Fitting a nanobody to a loop surface of glutaredoxin

A surface that mixes hydrophobic and charged side chains poses a chemical problem: a binder must cover the nonpolar groups without stranding charges away from water. The site considered here, on the small redox protein glutaredoxin, is such a surface. All structures and binding outcomes below come from computed predictions of the interface, not from measurement.

Target sequence: MSAHDVTIYWRPGCGYCTSLRAALGPDGSRAQWRNIWEDLEAAEVVRGINNGNEIVPTVVIDGKGYTNPDPALVHEALLE

Starting nanobody: QVQLQESGGGLVQAGGSLRLSCAASGNTLSDYDNGWYRQAPGKEREFVAAIDRGGGTYYADSVKGRFTISRDNAKNTVYLQMNSLKPEDTAVYYCASIPGYYWGQGTQVTVSS

Numbering runs sequentially along each chain and follows no antibody scheme. Each variant is made from the parent sequence, meaning the best design so far.

The first variant puts valine in place of Ala50 and methionine in place of Tyr58, in the binder's CDR2 loop. Both original residues touch target Trp37, and the tyrosine also covers target Pro12 and Gly13. Predicted binding falls below the parent's, and no reliable pose emerges. Either crowding or the lost ring could be responsible.

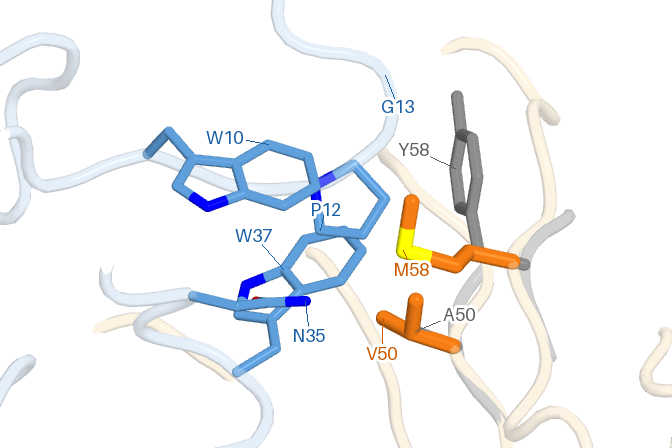
Val50 and Met58 are overlaid on the parent's pose near target Pro12, Gly13 and Trp37, with old side chains gray, new ones orange and target residues blue. Only one of the repeated predictions is pictured each time, with dashes for its possible hydrogen bonds; the discussion ignores those that don't recur across predictions.

Next come arginine in place of that same Tyr58 and leucine in place of Pro99, a CDR3 residue resting on target Glu54. The pair seems to hurt predicted binding. With the pose uncertain, contacts cannot explain why.

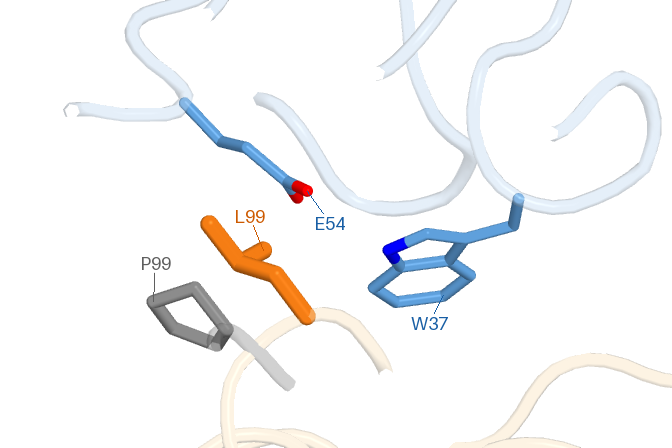
Leu99 is overlaid on the parent's pose near target Trp37 and Glu54.

Another variant has phenylalanine in place of Tyr58 and arginine in place of Tyr101, which lies against target Arg47 and hydrogen-bonds to target Glu54. Its computed affinity improves, and it becomes the parent sequence. Phe58 keeps the ring's contacts. Arg101 forms a salt bridge with Glu54 and a hydrogen bond to the backbone of target Ile36, while binder Asp52 gains a salt bridge with target Arg11. These gains may outweigh the repulsion between Arg101 and nearby Arg47, though neither replacement can be credited alone.

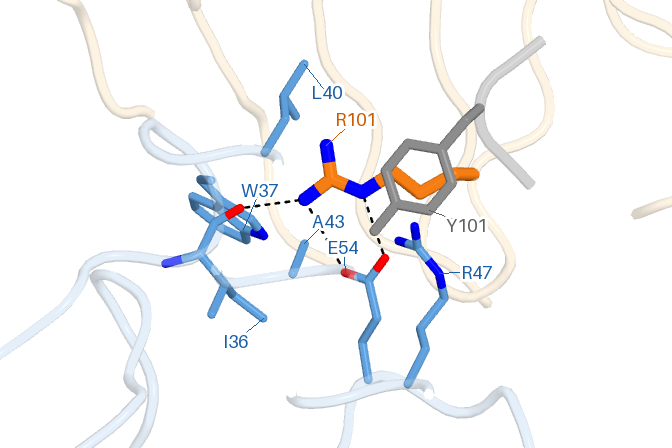
Arg101 replaces tyrosine near target Ile36, Arg47 and Glu54.

In this parent, Asp33 of CDR1 pairs with target Arg11 and touches target Trp37. Given phenylalanine in place of Asp33, the nanobody is expected to bind far worse. It has no dependable pose, plausibly because a bulky neutral ring cannot supply the salt bridge.

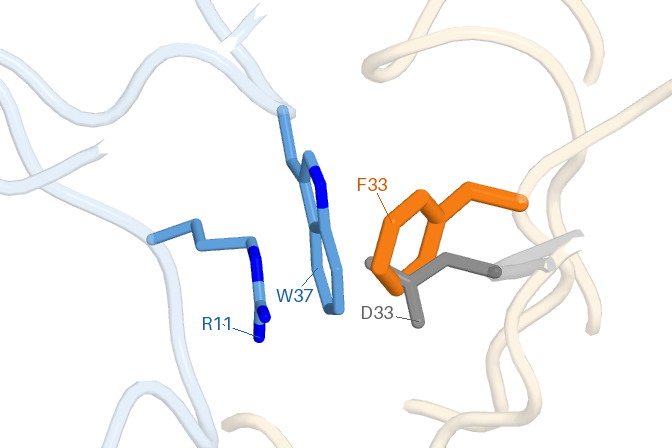
Phe33 replaces aspartate near target Arg11 and Trp37.

Isoleucine in place of Ala50 enlarges another side chain touching target Trp37. Modelled binding is greatly impaired, and the binder's placement is uncertain. The space beside the tryptophan may admit little more than a methyl group, which would also fit the earlier valine result.

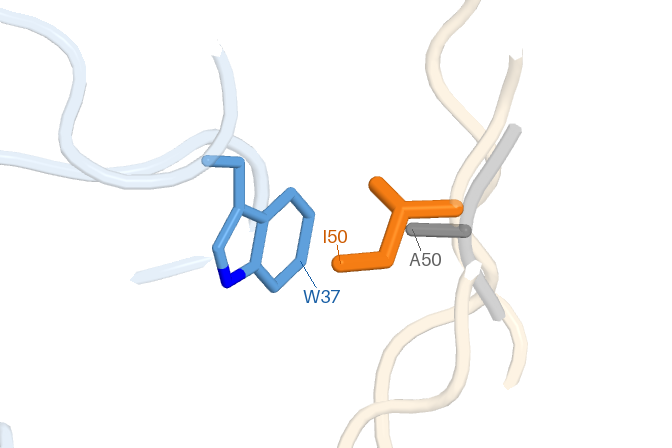
Ile50 replaces alanine beside target Trp37.

Glutamate in place of Asp33, a partner of target Arg11, is now combined with tyrosine in place of Pro99, next to target Glu54. Predicted binding is sharply down, with no settled pose. The charge survives, so the cause may be the longer acid, the loss of proline's compact ring, or both.

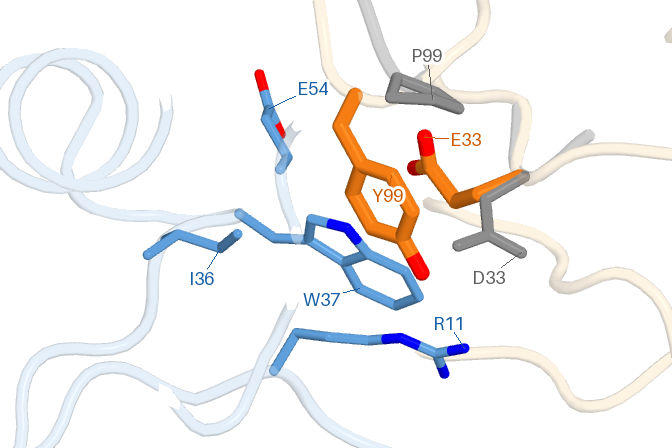
Glu33 and Tyr99 are overlaid on the parent's pose near target Arg11, Trp37 and Glu54.

The next variant has threonine in place of both Phe58 and Ile98, two hydrophobic neighbors of target Trp37. This appears to weaken computed binding. Thr58 still reaches target Pro12 and Trp37 but loses Gly13, and Thr98 leaves Trp37 for Glu54. Binder Arg101 loses its backbone hydrogen bond, and binder Arg53 approaches the like charge of target Arg11. Although binder Asp52 now touches the tryptophan, the small polar threonines probably cover this patch less well.

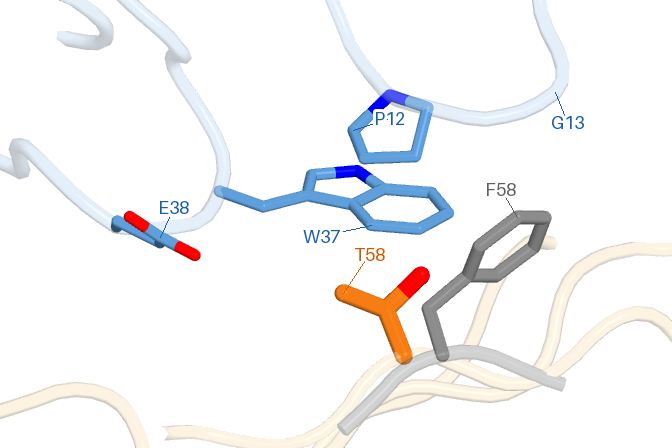
Thr58 replaces phenylalanine near target Pro12, Gly13 and Trp37.

Proline in place of Ala50, beside target Trp37, comes with aspartate in place of Gly100, which only grazes target Gly52 and Glu54. In silico, affinity declines steeply, and no pose is trustworthy. Proline may distort the binder's strand, or the new acid may repel Glu54.

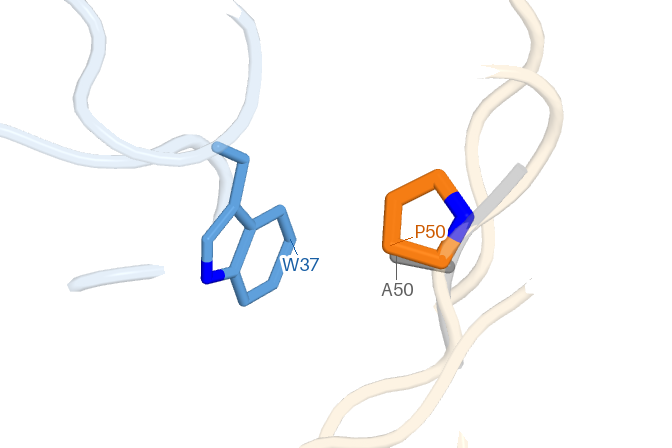
Pro50 is overlaid on the parent's pose beside target Trp37.

Glutamate in place of Asp33, opposite target Arg11, returns with methionine in place of Phe58, over target Pro12, Gly13 and Trp37. This nanobody is predicted to bind much worse and cannot be placed reliably. Conserving charge and hydrophobicity without conserving shape is apparently insufficient.

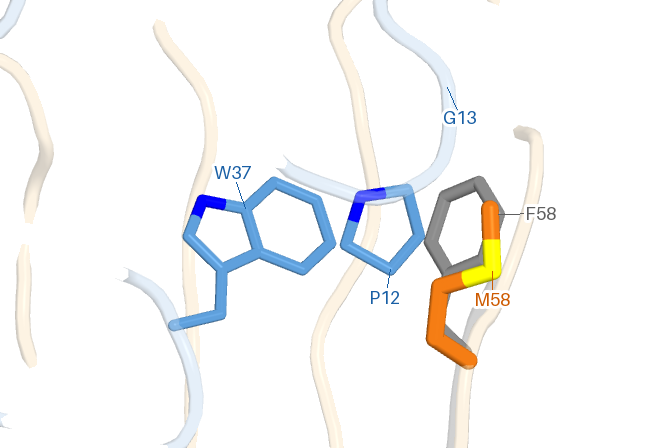
Met58 replaces phenylalanine near target Pro12, Gly13 and Trp37.

Lysine in place of Arg101 alters the residue bonded to target Ile36 and Glu54. Predicted binding is roughly preserved, and the parent keeps arginine. Lys101 gives up those bonds, lies along target Arg47 and hydrogen-bonds to the backbone of target Gly52, while the backbone of binder Pro99 bonds to Arg47. A long, positive side chain seems to have more than one way to fit here.

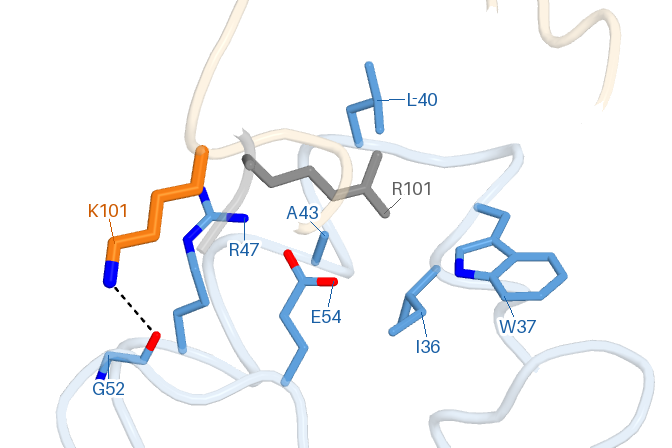
Lys101 replaces arginine near target Arg47, Gly52 and Glu54.

Tyrosine in place of Phe58 restores the original ring over target Pro12, while glycine in place of Arg101 removes the partner of target Glu54. Computed binding drops far below the parent's, leaving no clear pose. Because tyrosine fits in the starting complex, glycine is the likelier cause, though it is not tested alone.

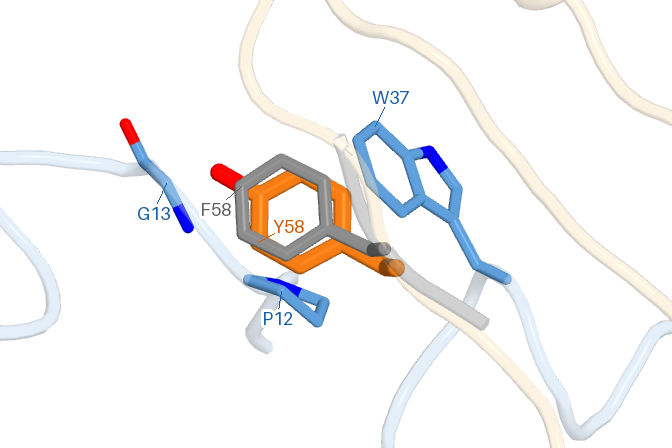
Tyr58 replaces phenylalanine near target Pro12, Gly13 and Trp37.

Isoleucine in place of Asp33 and methionine in place of Phe58 change two residues bordering target Trp37. Together they seem to damage predicted binding severely. No convincing pose results, perhaps because a salt bridge to target Arg11 and an aromatic contact disappear together.

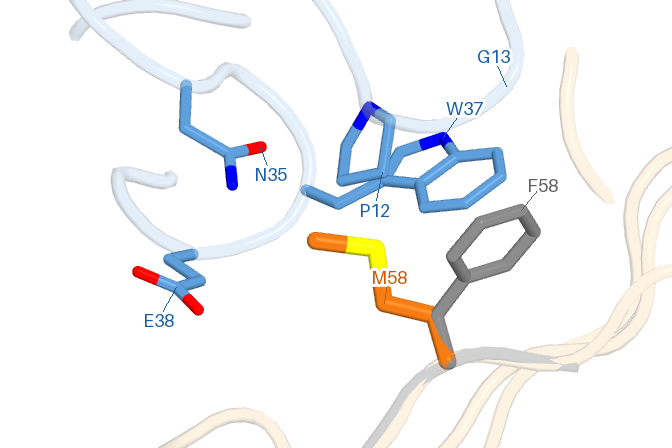
Met58 is overlaid on the parent's pose near target Pro12, Gly13 and Trp37.

Methionine in place of Phe58, on the target's Pro12 patch, is then paired with valine in place of Arg101, opposite target Glu54. Modelled affinity declines greatly, and the pose is unresolved. Valine lacks arginine's reach and charge, and methionine may again substitute poorly for a flat ring.

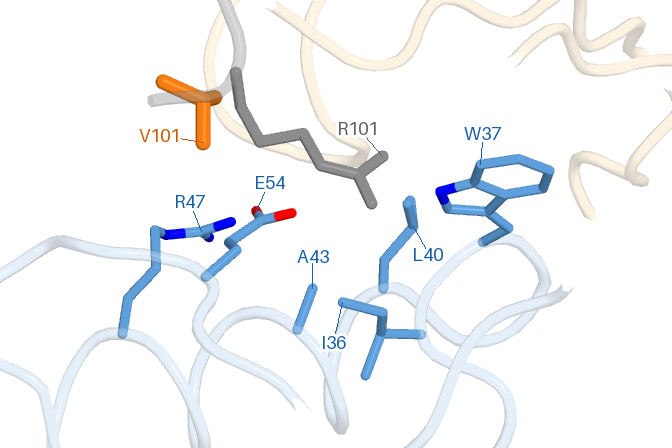
Val101 replaces arginine near target Ile36, Arg47 and Glu54.

Proline in place of Asp52, which pairs with target Arg11, is combined with arginine in place of Gly100, at the fringe of target Gly52 and Glu54. The variant is expected to bind better and becomes the parent sequence. Pro52 trades the salt bridge for contact with target Trp37, which binder Ile98 no longer touches. Arg100 lies against target Gly52 and Asn53 and hydrogen-bonds to the backbone of Asn51, while binder Pro99 gains a backbone-to-backbone hydrogen bond with Glu54. Fuller engagement of this target loop may explain the gain.

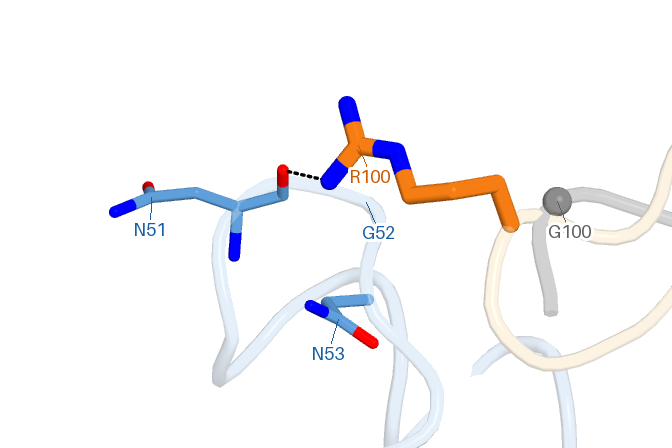
Arg100 replaces glycine near target Asn51, Gly52 and Asn53.

Aspartate in place of Pro52, now resting on target Trp37, reverses one of those replacements. Predicted binding is improved, and this variant becomes the parent. The salt bridge to target Arg11 returns and is probably worth more than proline's packing. Only Arg100 now separates this design from the parent that preceded Pro52, so the net gain belongs to that arginine.

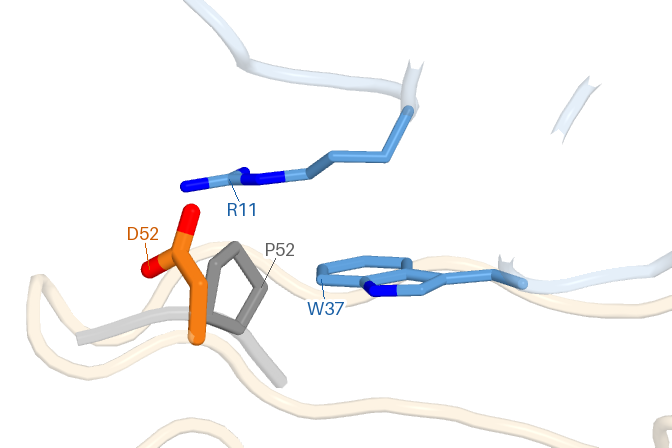
Asp52 replaces proline near target Arg11 and Trp37.

Lysine in place of Pro99 and asparagine in place of Arg101 change two residues that hold target Glu54. Predicted binding is down by a wide margin. Both lose Glu54: Lys99 makes a backbone hydrogen bond to target Arg47, which Asn101 scarcely reaches. Binder Arg100 also loses a hydrogen bond to target Asn53, suggesting that CDR3 has loosened from the target loop.

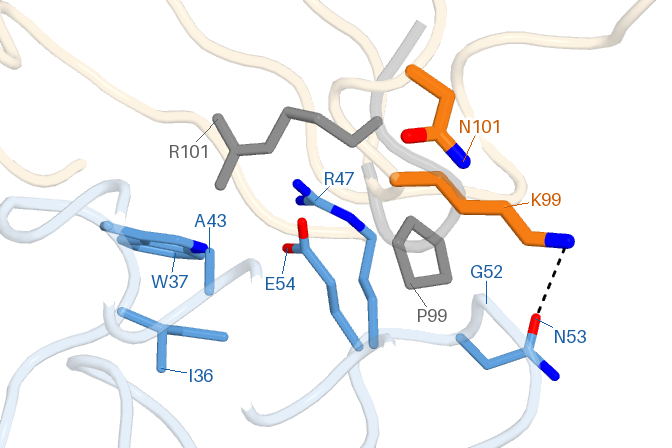
Lys99 and Asn101 replace proline and arginine near target Arg47, Asn53 and Glu54.

The best design has phenylalanine in place of Tyr58 and arginine in place of both Gly100 and Tyr101. It is predicted to bind far better than the starting nanobody, with moderate confidence in the modelled interface.

Final sequence: QVQLQESGGGLVQAGGSLRLSCAASGNTLSDYDNGWYRQAPGKEREFVAAIDRGGGTFYADSVKGRFTISRDNAKNTVYLQMNSLKPEDTAVYYCASIPRRYWGQGTQVTVSS

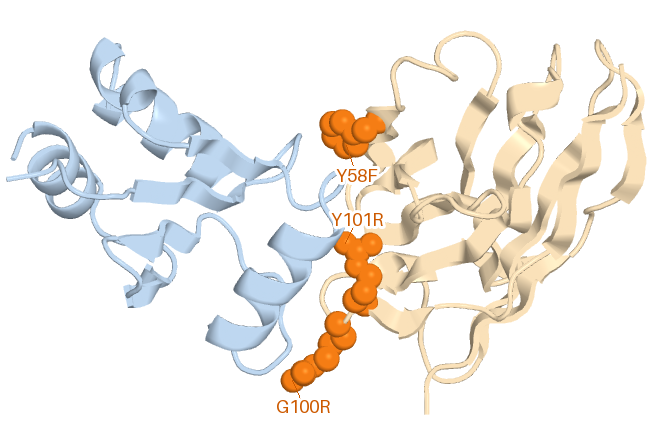
The final complex shows the target in pale blue and the binder in pale orange, with the changed side chains as orange spheres.

The predictions favor a binder that surrounds target Trp37 closely, using Tyr37 and Phe47 of its framework, Ile98, a small Ala50 and an aromatic ring at 58 that also covers target Pro12 and Gly13. Binder Tyr37, Arg45 and Trp103 cover target Leu40. Around this core, they favor aspartates at 33 and 52 facing target Arg11, proline at 99 against target Glu54, arginine at 100 bonding to target Asn51 and Asn53, and arginine or lysine at 101. They argue against bulk at 50 and a large hydrophobe at 33. On the evidence of paired replacements only, they also discourage lengthening Asp33, replacing Pro99, removing the ring at 58 or placing a short neutral residue at 101.